Reading a nanobody interface, one mutant at a time

The target is a phosphatidylethanolamine-binding family protein from Mycobacterium, or possibly one domain of it: MPPPLRWENVPPGTESLALVVDDPDAPAGLYVHWVVTGIPPSTTGIGDGPLPQGASVSLNSAGKAEYFGPCPPAGTGVHHYRFQLYALNQPLTLASSTPAREATETIAKAATAEARIVGLFGG

The binder is a nanobody, which starts as: QVQLVESGGGLVQPGGRLRLSCAASGFTEIIESTQWYRQSPGTERELVAAIATLFDFKDYGDSVKGRFTISRDNAKTTVYLEMNSLKPEDTATYYCSAYVGGRHYWGRGTQVTVSS

The predicted pose of the binder on its target:
Amino acid sequence: MPPPLRWENVPPGTESLALVVDDPDAPAGLYVHWVVTGIPPSTTGIGDGPLPQGASVSLNSAGKAEYFGPCPPAGTGVHHYRFQLYALNQPLTLASSTPAREATETIAKAATAEARIVGLFGG
Amino acid sequence: QVQLVESGGGLVQPGGRLRLSCAASGFTEIIESTQWYRQSPGTERELVAAIATLFDFKDYGDSVKGRFTISRDNAKTTVYLEMNSLKPEDTATYYCSAYVGGRHYWGRGTQVTVSS
């Protein structure tokens, strides 16, 4: 289950939001746990329930269009899990079949602002 | 000199409430986010809540959702954790952390004890 995420003060002119959860400390490099696009700009939170109308989940690094929660392998040290909220001044909704790397690169190129929370797991 | 100072801990009965504060000073780089962690003896540190400087983007741990609220003041130098409906399981040392320039900085912690 994804964690409860909340926000406010979305910049004026924002047309959509995107959410990326990843772990740059995974053994094989960057691991994408969740990618959500098409979040309406009026949205103030996500988690605990169904996604907002119009939102789409692209593939995580396991090749599934879903949230994959933090589960750092034992003995691999502290992992930095990044929860990243992007504001976009254009609509962007990616297909559920979009691969994780393509999805995150597309979001990053389109974003006008980014908020980041880094949680520590493991160790 | 960078500093994070927690305050507001104490002894409270089950069902009670407390407000923790984390005051940050001395940071020359932008604080990306501020987090509250807690730890009981014999357990691993647990992320309780976090708030990013941009969008007031917030995250809550599963064990505290709906009961705890994280917020910041307008000057963005103090972060609060409002704890409601406290349970004995919430007993822990609560630590404030700031994520700045790729590093986590830590306060010394404040004790919260929920007991009748």
């Amino acid at each position: 289950m994804p964690p409860p995420l909340r926000w406010e003060n979305v910049p004026p002119g924002t047309e959509s939001l995107a959410l990326v959860v990843d772990d740059p400390d995974a053994p094989a490099g960057l691991y994408v746990h969740w990618v959500v696009t098409g979040i309406p700009p009026s949205t103030t939170g996500i988690g605990d329930g169904p996604l907002p109308q119009g939102a789409s989940v692209s593939l995580n690094s396991a090749g599934k269009a879903e949230y994959f929660g933090p589960c750092p392998p034992a003995g691999t040290g502290v992992h930095h899990y990044r929860f990243q909220l992007y504001a976009l001044n254009q609509p962007l909704t990616l297909a559920s079949s979009t691969p994780a790397r393509e999805a995150t690169e597309t979001i990053a190129k389109a974003a006008t602002a980014e908020a980041r929370i880094v949680g520590l797991f493991g160790g | 000199q960078v500093q994070l100072v927690e305050s507001g801990g104490g002894l409270v009965q089950p069902g009670g409430r407390l407000r923790l504060s984390c005051a940050a000073s001395g940071f020359t780089e932008i604080i990306e986010s501020t987090q509250w962690y807690r730890q009981s003896p014999g357990t691993e540190r647990e992320l309780v809540a976090a708030i990013a400087t941009l969008f007031d983007f917030k995250d809550y741990g599963d064990s505290v959702k709906g009961r705890f609220t994280i917020s910041r003041d307008n000057a963005k130098t103090t972060v609060y954790l409002e704890m409601n409906s406290l349970k004995p399981e919430d007993t822990a040392t609560y630590y404030c952390s700031a994520y700045v320039g790729g590093r986590h900085y830590w306060g010394r912690g404040t004790q919260v004890t929920v007991s009748s």

The site spans the target's opening loop, around Pro3 to Pro11, and strands carrying Phe83 to Ala87 and Glu114 to Phe121. The binder's CDR2 lies across the loop and strands, while CDR3 and nearby framework residues meet Val118 and Leu120. Numbering runs sequentially along each chain, without an antibody scheme. Every structure and every effect on binding here is computed, and none is measured. Each mutant is compared with the parent sequence, the best design up to that point.

The first mutant combines I30E, L54I and F55M. The binder's Ile30 has no steady contact, and its Leu54 touches target Ala115. Its Phe55 pairs backbones with target Glu8 and rests against Pro11, Leu85, Ala87, Ala113 and Ala115. Would these replacements make the binder better? Probably, yes, and the mutant becomes the parent sequence. Ile54 adds contact with target Glu114. Met55 keeps the backbone bond and trades Ala113 and Ala115 for Val10, while Glu30 makes no lasting contact. Flexible methionine may suit this hydrophobic patch, but the credit cannot be divided.

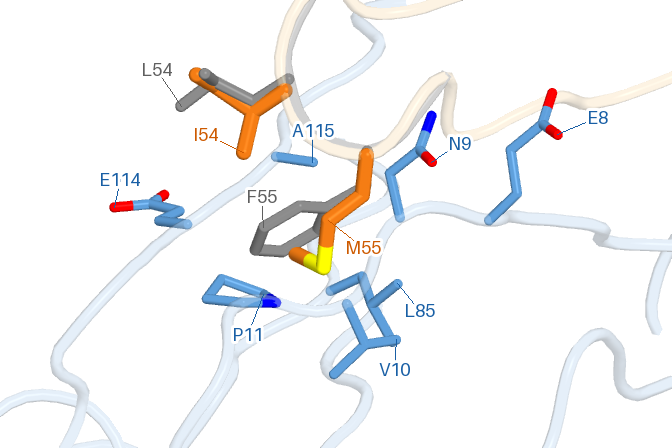
F55M and L54I near target Glu8, Val10, Pro11, Leu85, Glu114 and Ala115, with old side chains gray, new ones orange and target residues blue. Dashes in these pictures mark polar contacts in a single prediction; the text counts only contacts that most of the models share.

K58I replaces a lysine that lies against target Arg6, pairs backbones with it and forms a salt bridge to Glu8. Does it favour binding or disfavour it? The prediction strongly disfavours it, and no reliable pose emerges. Isoleucine could still make the backbone bond, so losing the charge beside Glu8 is a plausible cause.

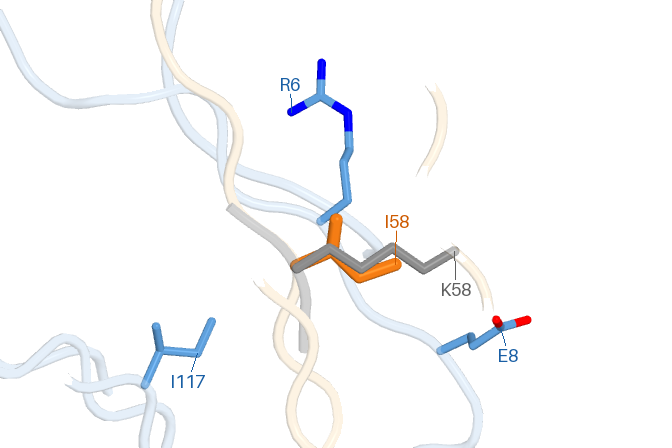
K58I overlaid on the parent's pose, with target Arg6, Glu8 and Ile117.

F57Y adds a hydroxyl to a ring surrounded by target Leu5, Trp7, Phe83, Gln84, Leu85, Ala115 and Ile117. Is the binder predicted to bind better with it? No, far worse, and it cannot be placed with confidence. This largely hydrophobic pocket probably offers the hydroxyl neither room nor a hydrogen-bond partner.

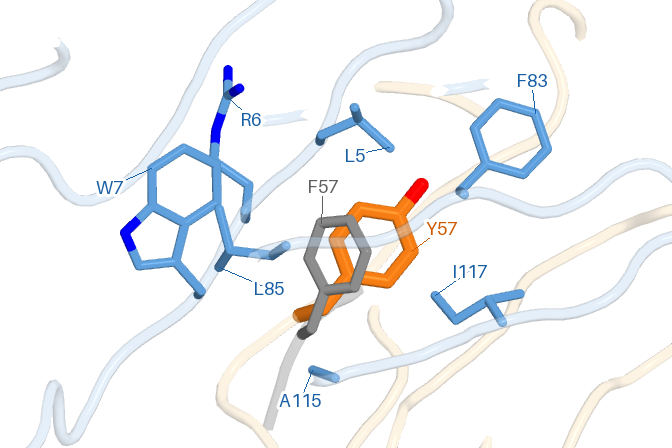
F57Y overlaid on the parent's pose, among target Leu5, Trp7, Phe83, Leu85 and Ile117.

I54R puts arginine where isoleucine touches target Glu114 and Ala115. Would it make the binder better? Probably not; it looks much worse, with no dependable pose. A nearby glutamate does not guarantee a salt bridge, and the long, charged side chain may fit poorly where a compact hydrophobic one sat.

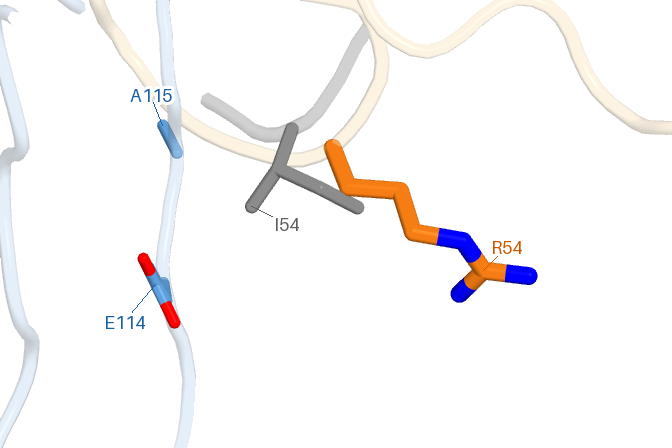
I54R overlaid on the parent's pose, beside target Glu114 and Ala115.

D56S replaces an aspartate that sits against target Glu8, bringing like charges together. Does the prediction favour this or disfavour it? It favours it, and the parent sequence takes on Ser56. Serine stays against Glu8 and can hydrogen-bond to it. That bond comes and goes in later models, so relief of repulsion is the likelier benefit.

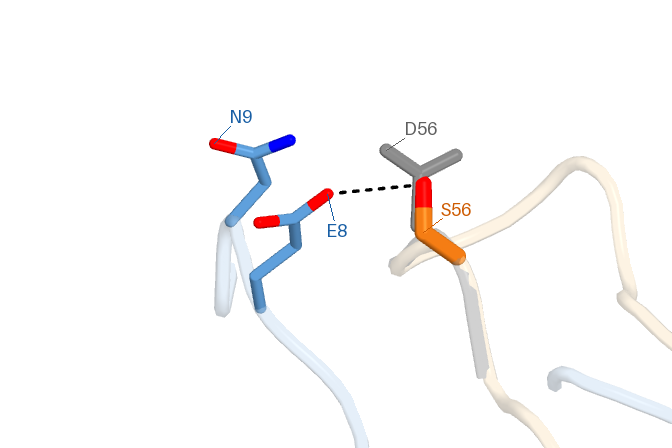
D56S beside target Glu8 and Asn9.

F57Y now comes with Ser56 next door, and with the Phe57 ring also reaching target Leu19 in its pocket. Is binding expected to be better this time? No, far worse again, without a credible pose. Removing the neighbouring charge apparently does nothing to accommodate the hydroxyl.

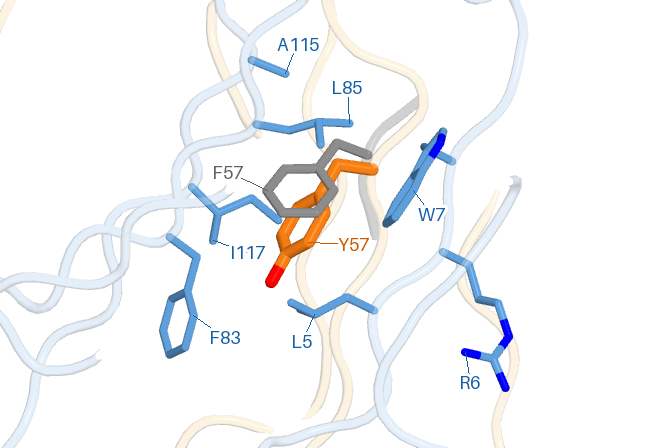
F57Y overlaid on the Ser56 parent's pose, among target Leu5, Trp7, Phe83 and Leu85.

Another mutant joins A50F, M55L and Y99V. The binder's Ala50 touches target Ile117, and its Tyr99 touches Val118. Its Met55 bonds to the Glu8 backbone and lies against Val10, Pro11 and Leu85. Would this set improve the binder? Probably not; it looks far worse and yields no trustworthy complex. A ring in place of small Ala50 could crowd Ile117, though any of the replacements might be responsible.

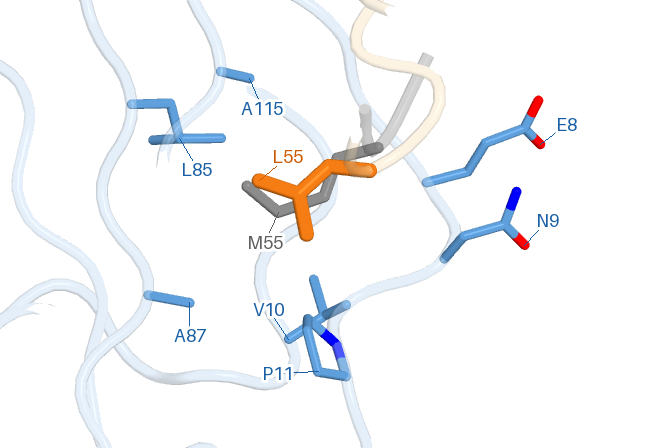
M55L near target Glu8, Val10, Pro11 and Leu85.

F57L puts a smaller, nonaromatic side chain into the pocket around target Leu5, Trp7, Phe83 and Leu85. Does it favour or disfavour predicted binding? Neither, it seems, and Phe57 stays. Leucine holds on to target Trp7, Leu85, Ala115 and Ile117 but loses Leu5, Leu19, Phe83 and Gln84. Set beside tyrosine, this suggests that the pocket forgives a smaller hydrophobic group more readily than a longer, polar-tipped one.

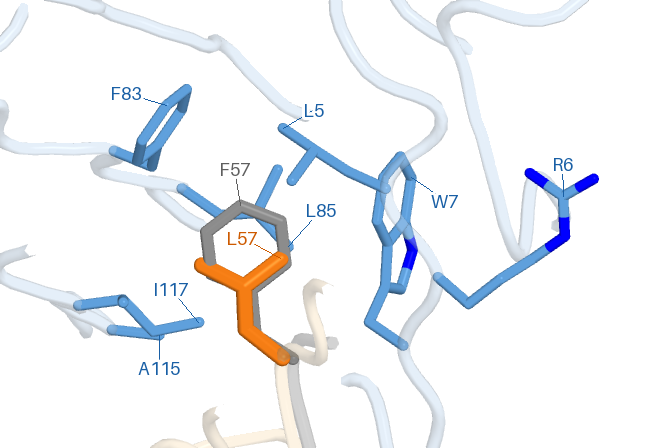
F57L among target Leu5, Trp7, Phe83, Leu85, Ala115 and Ile117.

A52Q, M55Y and D59F arrive together. The binder's Ala52 only grazes target Ala115 to Ile117, its Met55 sits by Val10, Pro11 and Leu85, and its Asp59 touches Pro3 and Leu5. Is the binder predicted to bind better? No, far worse. It adopts a different pose, with Gln52 on target Leu120, Tyr55 on Ile117 and Phe59 on Phe121 and Gly122. The backbone bond to Glu8 disappears, as do contacts from binder Glu32, Ser33 and Ile54. The combined bulk may not fit the original arrangement.

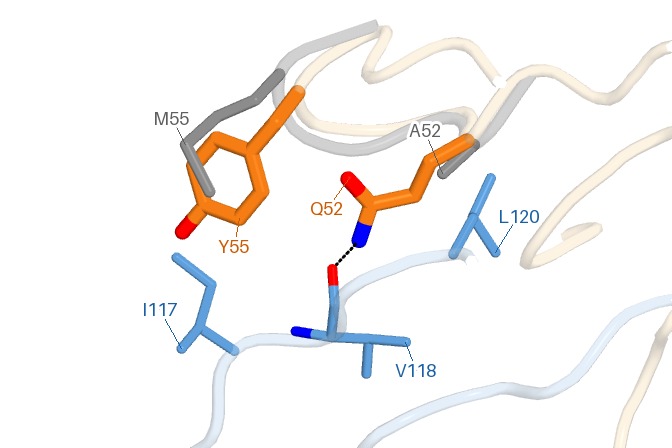
M55Y and A52Q near target Ile117, Val118 and Leu120, with the old binder overlaid on the new pose.

M55N changes only the methionine lying against target Val10, Pro11 and Leu85. Would it make a better binder? Probably not; it looks much worse, and no convincing pose is found. A short polar amide is likely a poor cover for a patch that accepts phenylalanine or methionine.

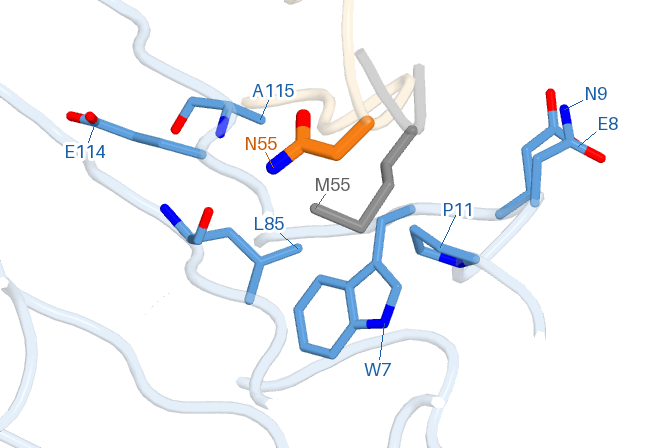
M55N overlaid on the parent's pose, near target Glu8, Pro11 and Leu85.

D59M replaces the aspartate touching target Pro3 and Leu5. Does it favour binding or disfavour it? The prediction strongly favours it, and Met59 joins the parent sequence. Methionine keeps those contacts and reaches target Phe83 and Ile117, while binder Leu47 gains contact with Phe121. It probably removes a charge from hydrophobic surroundings and extends the cluster around the binder's Phe57.

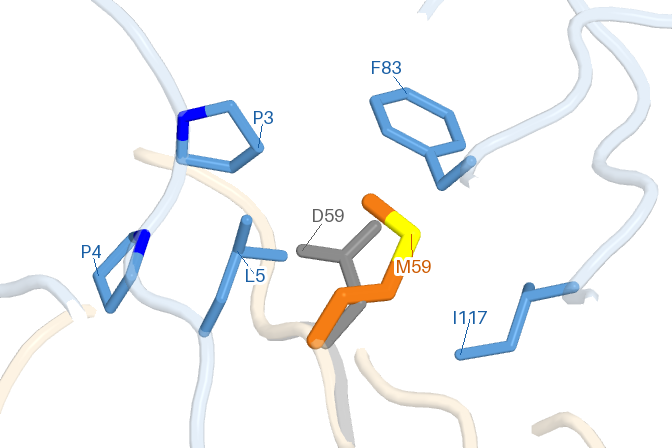
D59M among target Pro3, Pro4, Leu5, Phe83 and Ile117.

F57Y is tried with Met59 in place, the ring still enclosed by target Trp7, Phe83, Leu85 and their neighbours. Is binding now predicted to improve? No, it is again far worse, with no reliable placement. The same result in different parents points to the pocket itself rejecting the hydroxyl.

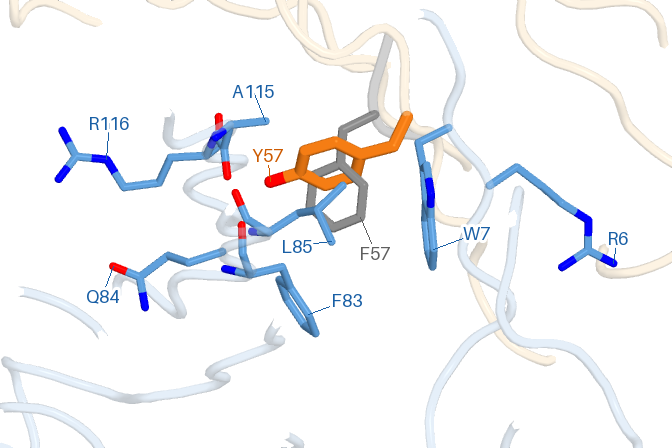
F57Y overlaid on the Met59 parent's pose, among target Trp7, Phe83, Gln84 and Leu85.

Y99L replaces the CDR3 tyrosine resting on target Val118. Would it make the binder better? Probably not; it looks worse. Leucine still touches Val118, but the binder's His104 loses its hydrogen bond to that residue's backbone. The tyrosine ring may help hold this part of CDR3 in position.

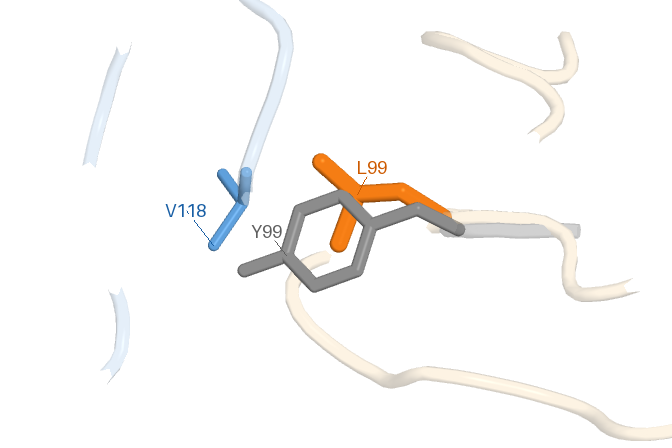
Y99L beside target Val118.

I54V, F57I and H104W form one mutant. The binder's Ile54 touches target Glu114 and Ala115, and its Phe57 fills the pocket. Its His104 lies on Val118 and Leu120, bonding to the Val118 backbone. Does the prediction favour this set or disfavour it? It strongly disfavours it. Val54 keeps its contacts, but Ile57 loses target Leu19, Phe83 and Gln84. Trp104 stays on Val118, giving up the backbone bond and Leu120 for a hydrogen bond and contact with His80. The binder also loses the links from Glu32 to Arg116, Gln35 to Val118 and Leu47 to Phe121. Its hold along the strand appears to loosen, though no single replacement can be blamed.

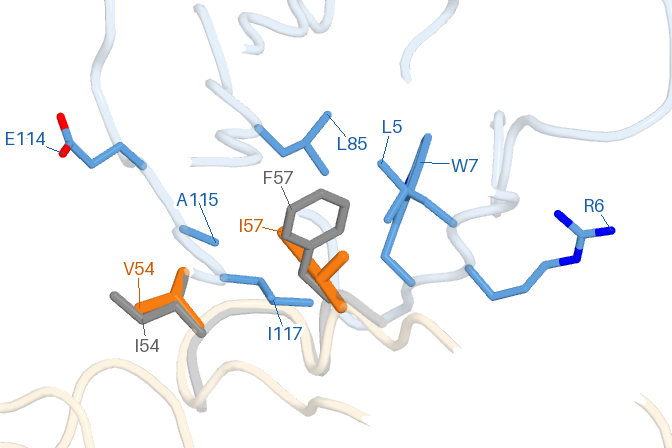
F57I and I54V near target Leu5, Trp7, Leu85, Glu114, Ala115 and Ile117.

S33T adds a methyl group to a CDR1 serine that just brushes target Arg116, Ile117 and Val118. Is the binder expected to bind better? No, about the same, so Ser33 remains. Threonine settles against Ile117 while binder Glu32 loses contact with Arg116, and these changes may cancel.

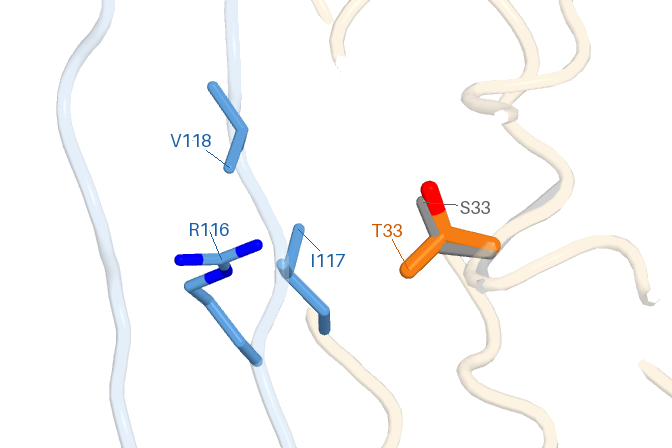
S33T beside target Arg116, Ile117 and Val118.

I51T, A52I and Y99D are made together. The binder's Ile51 has no steady contact, its Ala52 skims target Ala115 to Ile117, and its Tyr99 rests on Val118. Would they improve the binder? Probably not; the mutant looks far worse and lacks a dependable pose. Crowding at position 52 and a charge against Val118 are both plausible causes, but neither is tested alone.

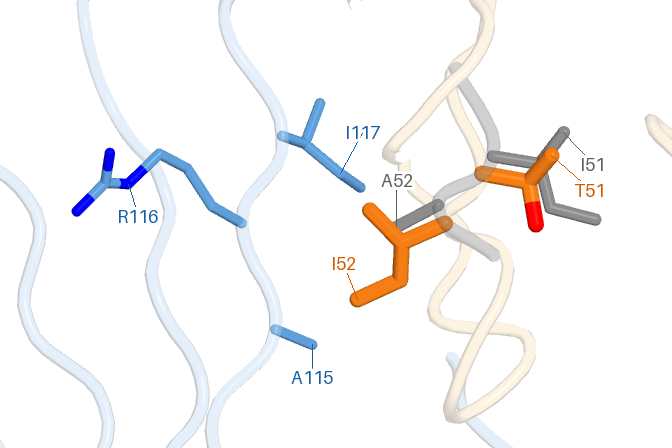
A52I and I51T near target Ala115, Arg116 and Ile117.

I51M by itself changes that isoleucine with no lasting target contact. Does it favour or disfavour predicted binding? Neither, it seems, and Ile51 is kept. Methionine only grazes target Ile117, and binder Ser56 regains its hydrogen bond to Glu8. Position 51 probably lies too far from the target for this exchange to matter.

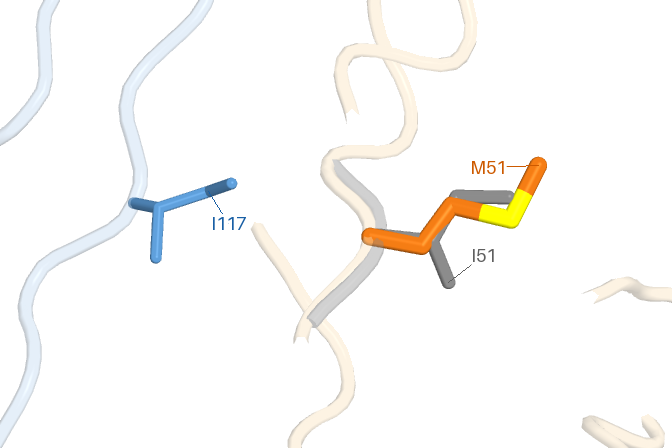
I51M near target Ile117.

H104F replaces the histidine that bonds to the backbone of target Val118 and rests on Val118 and Leu120. Is binding predicted to be better? No, about the same, and His104 stays. Phenylalanine loses the bond but still lies against both residues, so the bond may be dispensable when a similar ring covers the surface.

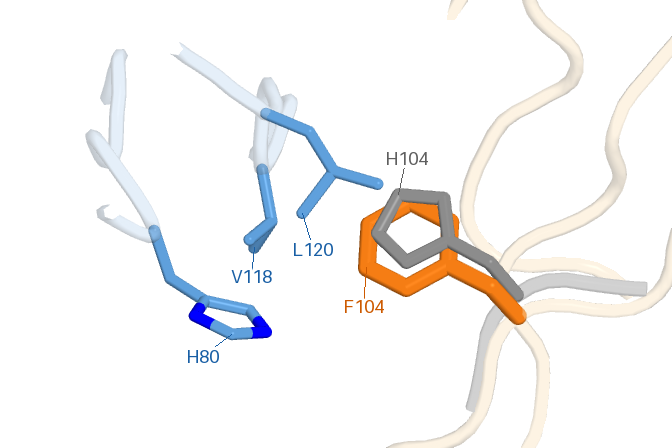
H104F near target His80, Val118 and Leu120.

The best design carries I30E, L54I, F55M, D56S and D59M. It is predicted to bind far better than the starting nanobody, with a confidently modelled interface.

Its sequence is: QVQLVESGGGLVQPGGRLRLSCAASGFTEEIESTQWYRQSPGTERELVAAIATIMSFKMYGDSVKGRFTISRDNAKTTVYLEMNSLKPEDTATYYCSAYVGGRHYWGRGTQVTVSS

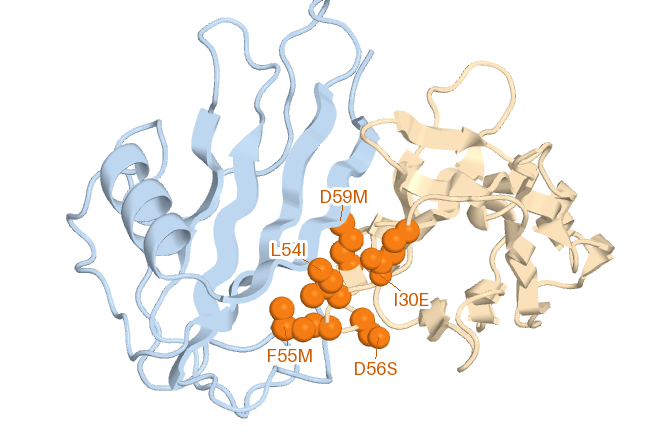
The final complex, with the target pale blue, the binder pale orange and side chains that differ from the start as orange spheres.

The predictions favour a binder whose CDR2 covers the hydrophobic surface between the target's opening loop and its strands. Binder position 57 suits phenylalanine, or leucine, in the pocket by target Trp7 and Leu85. Position 59 suits methionine reaching Phe83 and Ile117, position 55 a sizeable hydrophobic side chain by Pro11 and Leu85, and position 54 a compact one by Ala115. Around target Glu8, they favour neutral Ser56 and positive Lys58, with binder residues 55, 58 and 60 pairing backbones with Glu8, Arg6 and Pro4.

Along target Val118 and Leu120, the favoured design keeps binder Tyr99 and a modest ring at 104, supported by Gln35, Tyr37 and Trp106. The predictions argue against tyrosine at 57, arginine at 54, asparagine at 55, isoleucine at 58, leucine at 99 and aspartate at 56 or 59. Added bulk at 50 or 52 is also suspect, though that evidence comes only from combined replacements.